# Sequence changes in a minibinder against an N-acetyltransferase

The target is an N-acetyltransferase, possibly just one domain of it.

Target sequence: MNRGARSSSAAVNYKAEFRQALVRRGATIGANATIVCGTTIGQYAFIGAGAVVTRDVPAHALMVGAPAHRTGWMSRAGEKLGLDLVCPRTGERYREAAPGQLVLADMQR

Starting binder: MYVIKLRDKKTGYEAPILKGGSSESHRKKAERVAEALKAFLESEGIPSDAEVYKAPYDEEFRVRYPADGKKSRLERKLESEEIVRIVREALR

Co-folded model of the target and the binder:
């Protein structure tokens, strides 16, 4: 018997939660990776093969392992960034705007 | 990708788990994980159903959650640290 559902029923919450994508633009989920419920995969993130993701993944993060952890950053072109945070394919520069937040560097205005 | 949609038989609340890959081999692995998760949930007192289906990355999920915004007992169990072990063992 579901007594907790009496409070508002799943029908209300059901409507409130449909139409939500868990995988953001450009993200890649590697073969046999597992994304546990309640997490979102940030844009251009790359989930390595076989990884088990248990927490939200920042944009551009390269995630590996079980449980998954960030080992690097990915450009929006799908290339792994080196320590200089420059896409080796496009030359686009990134910067870490805050710990764990990679953004395209402000070029020029 | 494949989706494992779990459903708590007693509450009707649901939770999706995403699996990478698009081949038949990947579907079979998703099914093995689904069966392992069902067995785990049953051992924890949450008899559940699982449906495995193929979906595009931009799938918009239609999932029953508790109306009060709190995590269901299904979601709480799926956040257990044991889930990593269960997934890894199912894929051996």
């Amino acid at each position: 018997m579901n007594r907790g559902a009496r409070s508002s029923s799943a029908a209300v919450n059901y409507k409130a939660e449909f139409r939500q994508a868990l995988v953001r633009r450009g993200a890649t989920i590697g073969a046999n990776a597992t994304i546990v419920c309640g997490t979102t995969i940030g844009q251009y993130a790359f989930i390595g093969a076989g990884a088990v993701v248990t927490r939200d993944v920042p944009a551009h993060a390269l995630m590996v392992g079980a449980p998954a952890h960030r080992t690097g950053w990915m450009s929006r072109a799908g290339e792994k960034l080196g320590l200089d945070l420059v896409c080796p394919r496009t030359g686009e520069r990134y910067r870490e705007a805050a710990p764990g937040q990679l953004v395209l560097a402000d070029m020029q205005r | 990708m494949y989706v494992i949609k779990l459903r708590d038989k007693k509450t009707g609340y649901e939770a999706p788990i995403l699996k990478g890959g698009s081949s038949e081999s990947h579907r079979k692995k998703a099914e093995r994980v689904a069966e392992a998760l069902k067995a785990f949930l049953e051992s924890e007192g949450i008899p559940s159903d699982a449906e495995v289906y193929k979906a595009p990355y931009d799938e918009e999920f239609r999932v029953r959650y508790p109306a009060d915004g709190k995590k269901s007992r299904l979601e709480r169990k799926l956040e257990s640290e044991e889930i990593v072990r269960i997934v890894r063992e199912a894929l051996r």

Nothing here is measured in a lab: every structure is predicted, and every outcome comes from a computed score.

## 1. Thr11His

Thr11His leaves the modelled interaction about the same. In this binder loop, threonine has no consistent partner, while histidine rests against target Val12. Binder Val63 also gains a backbone hydrogen bond with target Glu17. The additions bring no clear benefit, so the starting design remains the running best.

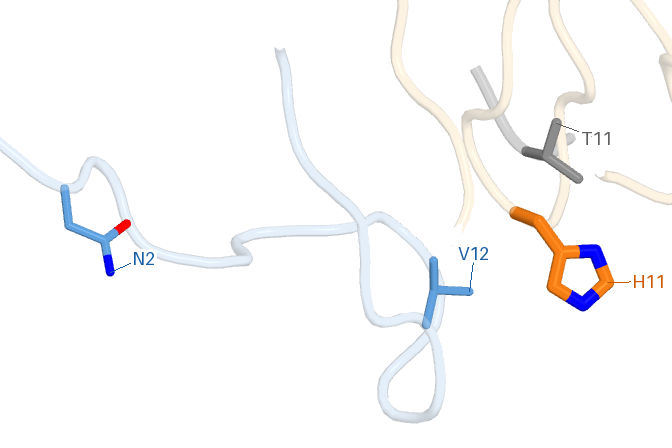
Thr11His is shown with the old side chain in gray, the new one in orange, and target Asn2 and Val12 in blue. In every panel, a dashed line is a polar contact in that particular model; some don't hold up in repeat predictions, and the text doesn't count them.

## 2. Pro16Ala

The Pro16Ala mutant is a far poorer predicted binder. This proline in the binder's second strand only grazes target Leu22, Ile35, Val36 and Cys37. Alanine makes a backbone hydrogen bond with Cys37, but the pose shifts and binder Tyr57 loses its hydrogen bond to target Ile29. Proline's rigid ring may help set the strand's shape.

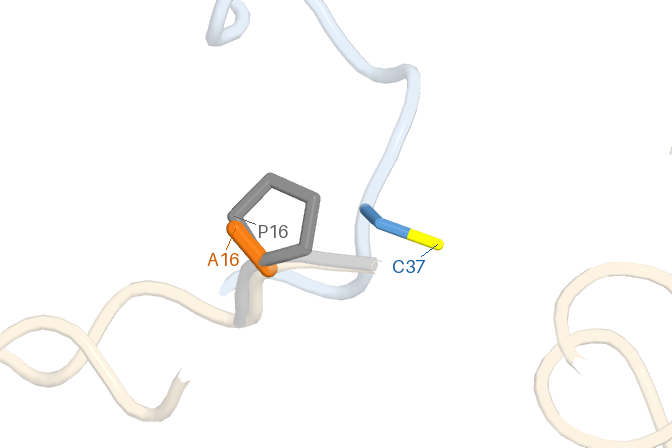
Pro16Ala appears beside target Cys37, with the old binder overlaid on the new pose.

## 3. Arg64Lys

By the score, Arg64Lys is essentially neutral, and it is not kept. Arginine in the binder's fourth strand lies against target Tyr14, whereas lysine finds no lasting contact. That packing seems dispensable, at least when the side chain stays long and positive.

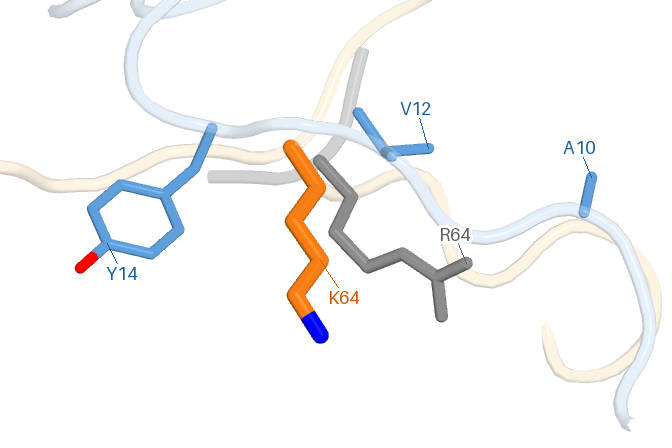
Arg64Lys is drawn with target Ala10, Val12 and Tyr14.

## 4. Gly20Leu

The predicted effect of Gly20Leu is strongly negative. Glycine in the binder's second strand pairs its backbone with those of target Asn32 and Ala33. With leucine, the binder can no longer be placed reliably. Such a close approach probably leaves no room for a bulky side chain.

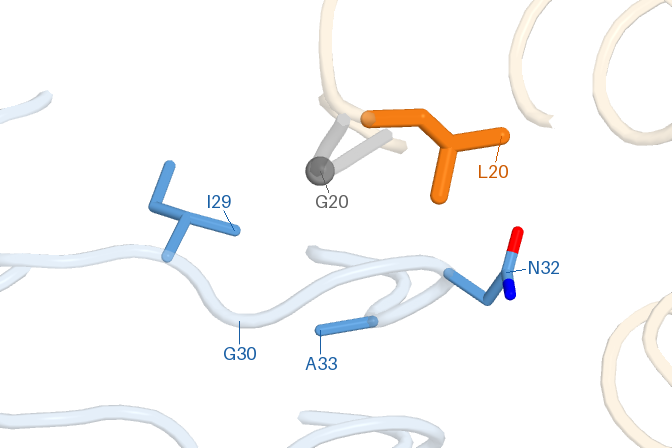
The Gly20Leu mutant is superimposed on the earlier pose, beside target Ile29, Gly30, Asn32 and Ala33.

## 5. Tyr57Phe

With Tyr57Phe, the modelled interaction gets weaker. The binder's loop tyrosine touches target Val23, Thr28 and Ile29 and hydrogen-bonds to the Ile29 backbone. Phenylalanine, lacking the hydroxyl, keeps only the packing against Val23 and Ile29. One reading is that a large aromatic ring suits this spot less well without a polar anchor.

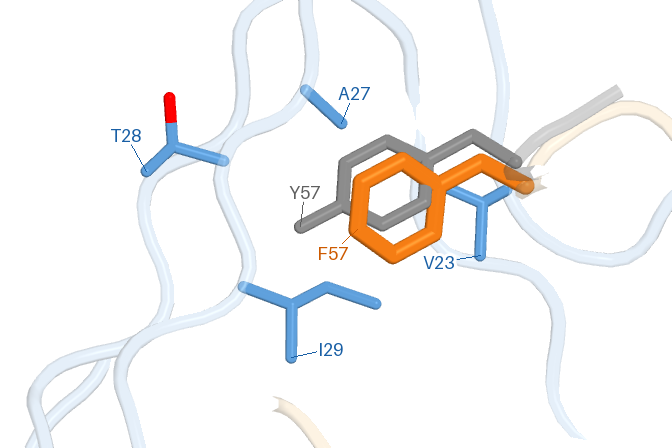
Tyr57Phe is shown with target Val23, Ala27, Thr28 and Ile29.

## 6. Pro16Tyr

Pro16Tyr is inferior to the running best by the score. Where proline makes only glancing contact, tyrosine lies along target Arg19, Gln20 and Ala21, hydrogen-bonds to the backbones of the latter two, and pairs its own backbone with target Cys37. These gains do not explain the decline, which again suggests that proline's backbone constraint matters.

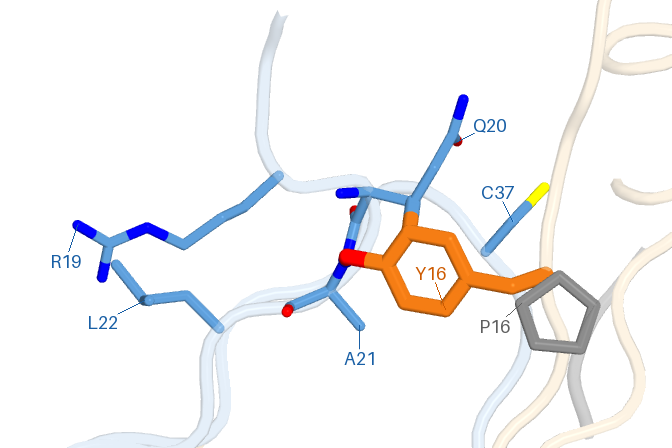
Target Arg19, Gln20, Ala21, Leu22 and Cys37 accompany Pro16Tyr.

## 7. Arg88Lys

Arg88Lys makes no appreciable difference to predicted binding, so the running best stands. From the binder's third helix, either side chain reaches target Ala66. Both are long, flexible and positive, which probably makes them interchangeable here.

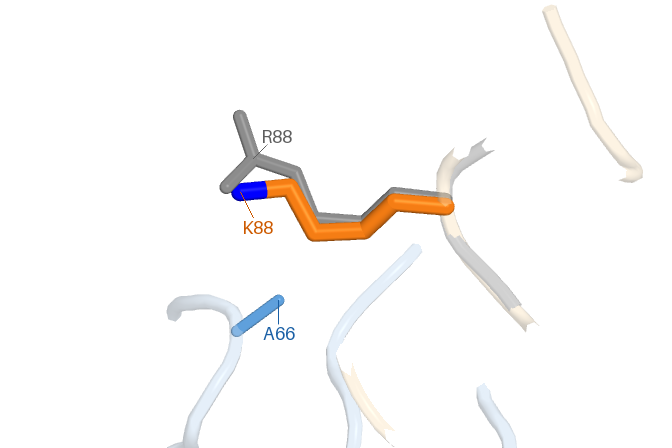
Arg88Lys is pictured next to target Ala66.

## 8. Gly21Ala

Gly21Ala gives a poorer predicted binder. The binder's loop glycine brushes target Gly30 and Ala31, and alanine adds only a faint touch on Asn32. Elsewhere, binder His26 gains contact with target Asn32, while binder Tyr57 leaves target Val23. The loop may need a backbone conformation that glycine adopts most easily.

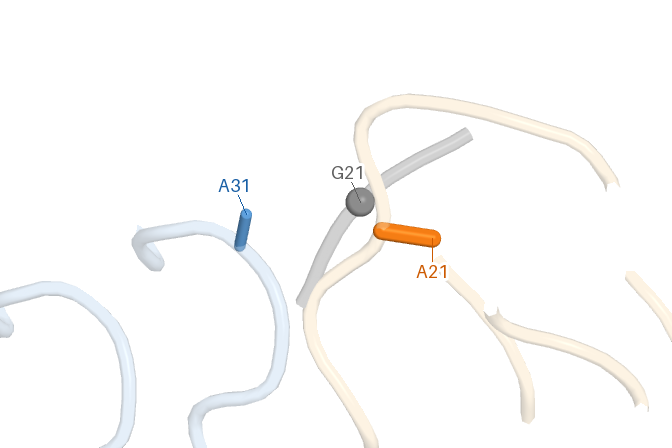
Gly21Ala is shown near target Ala31.

## 9. Gly21Asn

Gly21Asn has a negative predicted effect. Asparagine hardly reaches target Ala31. Binder Tyr65 gains a hydrogen bond to target Arg19, but those from binder Gly20 to target Asn32 and from binder Tyr57 to target Ile29 disappear. Since both a small nonpolar residue and a polar one fall short, glycine's flexibility or lack of bulk is the likely requirement.

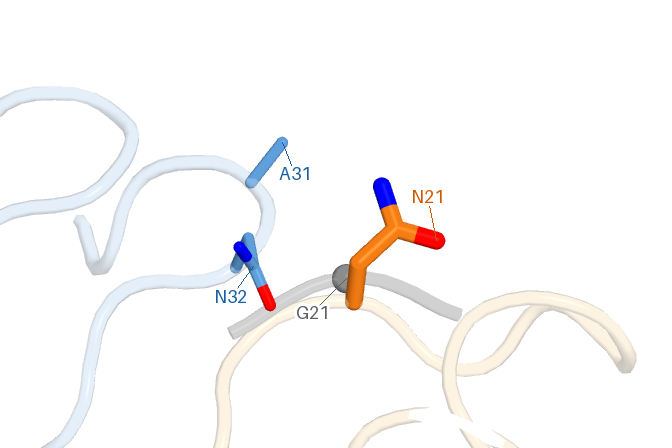
Gly21Asn appears with target Ala31 and Asn32.

## 10. Val84Ala

The modelled interaction gets much weaker with Val84Ala. Valine in the binder's third helix sits against target Ala66 and Pro67. Alanine touches both, plus Val52, and new hydrogen bonds link binder Pro16 to target Cys37 and binder Arg88 to target Ala66. The contacts alone do not account for the drop, though alanine may fill this hydrophobic patch too thinly.

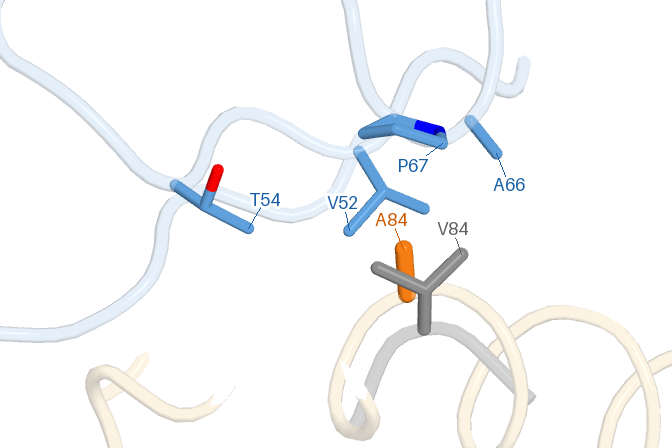
Val84Ala is drawn with target Val52, Thr54, Ala66 and Pro67.

## 11. Lys29Glu

By the score, Lys29Glu is inferior. Lysine in the binder's first helix leans on target Asn32, and glutamate keeps that contact while adding a hydrogen bond to it. Binder Pro16 also gains a backbone bond with target Cys37. The charge reversal may be costly, but these contacts do not show why.

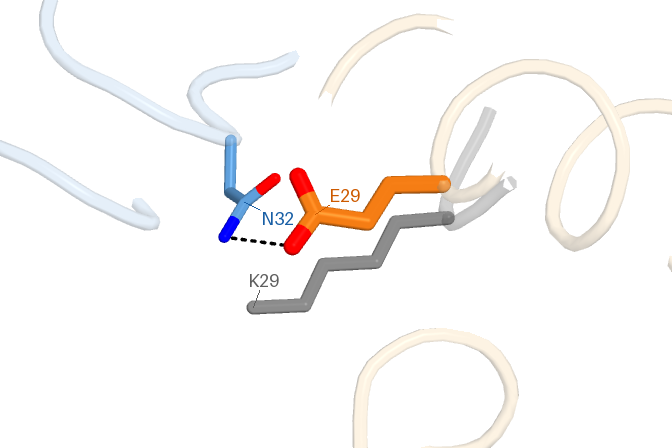
Lys29Glu is shown alongside target Asn32.

## 12. Arg62Leu

The Arg62Leu mutant is a poorer predicted binder. Arginine in the binder's fourth strand lies against target Phe18, while leucine merely skims target Tyr14. A backbone bond appears between binder Pro16 and target Cys37. Leucine plausibly lacks the reach, or the positive charge, that suits arginine to an aromatic partner.

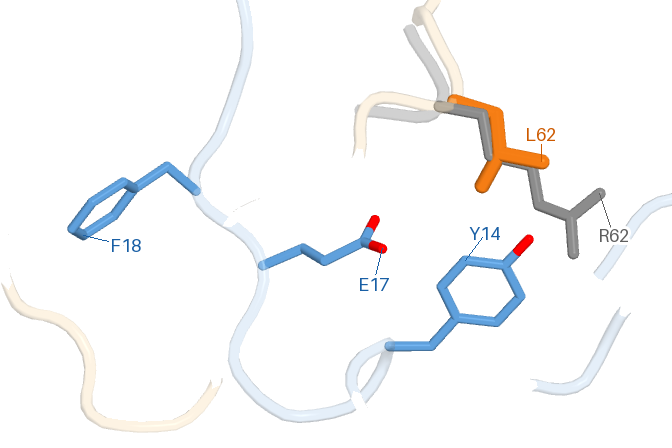
Arg62Leu appears with target Tyr14, Glu17 and Phe18.

## 13. Val84Leu

For Val84Leu, the predicted effect is negative. Leucine keeps target Pro67 and picks up Val52, but gives up Ala66. With both a smaller and a larger hydrophobic residue doing worse, the patch seems to prefer valine's size and compact branching.

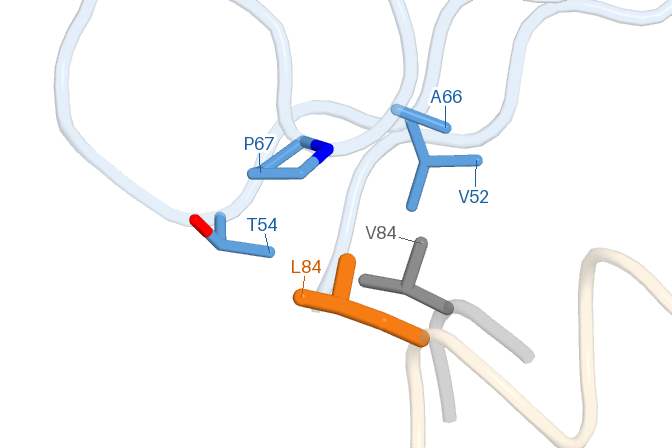
Target Val52, Thr54, Ala66 and Pro67 are shown with Val84Leu.

## 14. Tyr57Leu

Tyr57Leu yields a better predicted binder and becomes the running best. Leucine still rests on target Ile29, but loses tyrosine's hydrogen bond there and its contacts with Val23 and Thr28. Meanwhile, binder Val63 meets target Arg19 and binder Glu75 meets target Cys37.

The hydrogen bond is therefore not essential. Phenylalanine also lacks it and does worse, so the benefit may come from a smaller aliphatic residue letting other parts of the binder settle. Leu57 is carried forward.

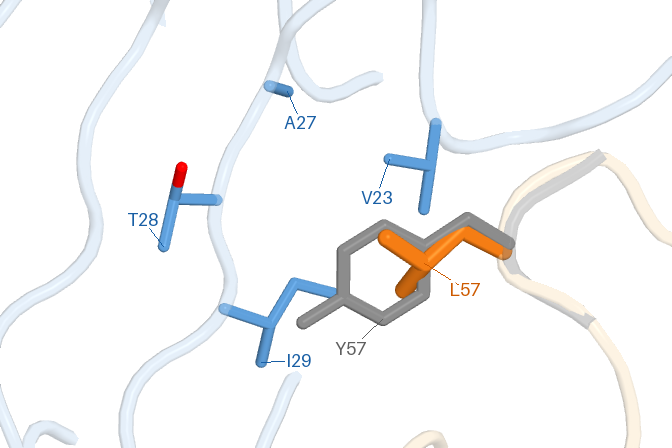
Tyr57Leu is drawn beside target Val23, Ala27, Thr28 and Ile29.

## 15. Arg88Tyr

Adding Arg88Tyr to the running best weakens the modelled interaction. Arginine touches target Ala66, whereas tyrosine holds no stable contact, and binder Glu75 loses its packing against target Cys37. Given that lysine was tolerated, this position seems to favor a flexible, positive side chain over a rigid ring.

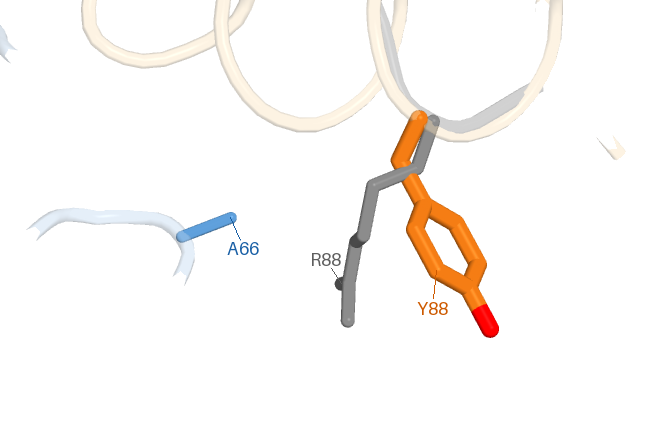
Arg88Tyr is shown with target Ala66.

## 16. Glu75Asp

Glu75Asp comes out inferior by the score. In the binder's second helix, both acids form a salt bridge with target Arg19, but only glutamate also touches target Cys37. Binder Arg64 gains contacts with target Tyr14 and Ala16, while binder Phe61 leaves target Leu22. Glutamate's extra methylene probably lets it serve both partners.

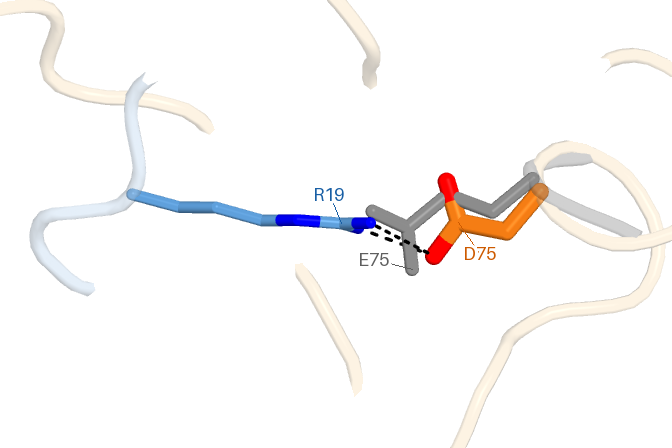
Glu75Asp appears beside target Arg19, with the old binder overlaid on the new pose.

## 17. Arg64Leu

The predicted effect of Arg64Leu is negative. In the running best, this arginine only grazes target Ala16. Leucine settles against target Lys15 and Ala16, but binder Val63 loses contact with target Arg19. As lysine was neutral earlier, a long, charged residue may matter more here than local packing.

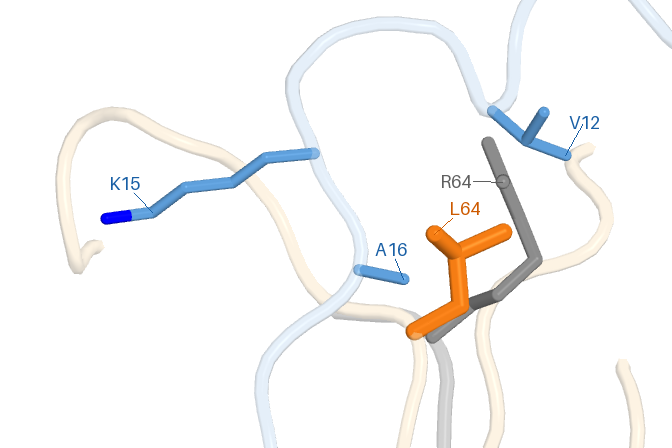
Arg64Leu is drawn with target Val12, Lys15 and Ala16, the old binder superimposed on the new pose.

## 18. Phe61Asp

Phe61Asp makes a poorer predicted binder. Phenylalanine in the binder's fourth strand covers target Leu22 and shares a backbone hydrogen bond with target Arg19, and aspartate keeps neither. Binder Leu57 gains target Val23, but binder Val63 and Glu75 lose their packing against target Arg19 and Cys37, respectively. Aspartate is charged and a poor strand former, so it may unsettle this region.

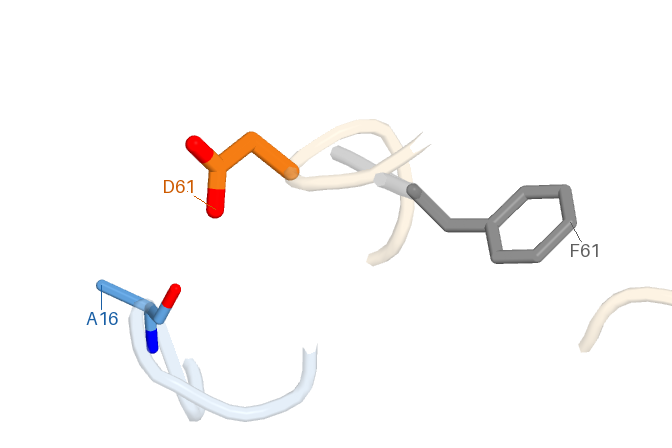
Phe61Asp is shown with target Ala16, the old binder aligned to the new pose.

## 19. Ala67Ser

With Ala67Ser the modelled interaction gets stronger, and this mutant becomes the running best. Alanine in the binder's fourth strand has no regular partner. Serine forms a backbone hydrogen bond with target Glu17 and nestles against target Phe18 and Arg19.

The pose also shifts. Binder Lys19 gains target Ala33, and binder Glu60 gains packing against target Leu22 and a salt bridge with target Arg24. Binder Phe61 gives up target Arg19 and Leu22, and binder Arg62 leaves target Phe18. Alanine has the same backbone groups as serine, so the gain probably reflects a realigned strand more than any single bond.

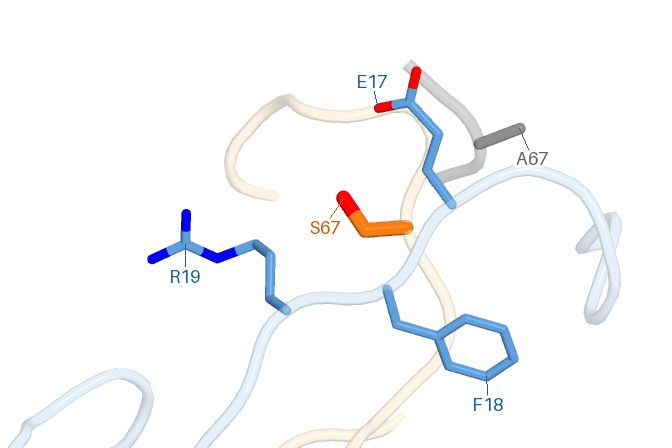
Ala67Ser appears with target Glu17, Phe18 and Arg19, the old binder overlaid on the new pose.

## The overall best design

The best design is Tyr57Leu + Ala67Ser. It is a far better predicted binder than the start, and its interface is modelled with confidence.

Final sequence: MYVIKLRDKKTGYEAPILKGGSSESHRKKAERVAEALKAFLESEGIPSDAEVYKAPLDEEFRVRYPSDGKKSRLERKLESEEIVRIVREALR

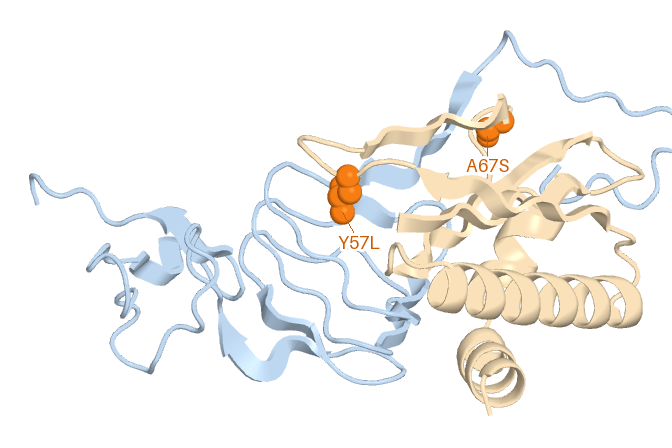
The whole final complex shows the target in pale blue, the binder in pale orange, and binder Leu57 and Ser67 as orange spheres.

## What this target wants from a binder

The predictions favor backbone pairing along two stretches of the target. Binder Leu18 and Gly20 pair with target Ile35, Asn32 and Ala33. Binder Glu59, Phe61, Val63, Tyr65 and Ser67 pair with target Arg25, Val23, Ala21, Arg19 and Glu17, in that order.

Around that framework, they favor side chains of closely matched size. Binder position 84 suits valine, against target Val52, Ala66 and Pro67. Position 75 suits glutamate, which is long enough for both target Arg19 and Cys37. Leucine is preferred to either aromatic tried at 57, and serine to alanine at 67. The binder also does best keeping Pro16, Gly20 and Gly21, with arginine or lysine at 64 and 88. Lys29, Phe61 and Arg62 each beat the one alternative tried.

The changes to avoid in the binder are added bulk at 20 or 21, resizing at 84, shortening at 75, acids at 29 or 61, leucine at 62 or 64, and tyrosine at 88. These comparisons precede the final pose shift, so the preferences at 61, 62 and 64 may differ in the final arrangement. Extra contacts alone are a poor guide, since several mutants gain hydrogen bonds and are still poorer predicted binders.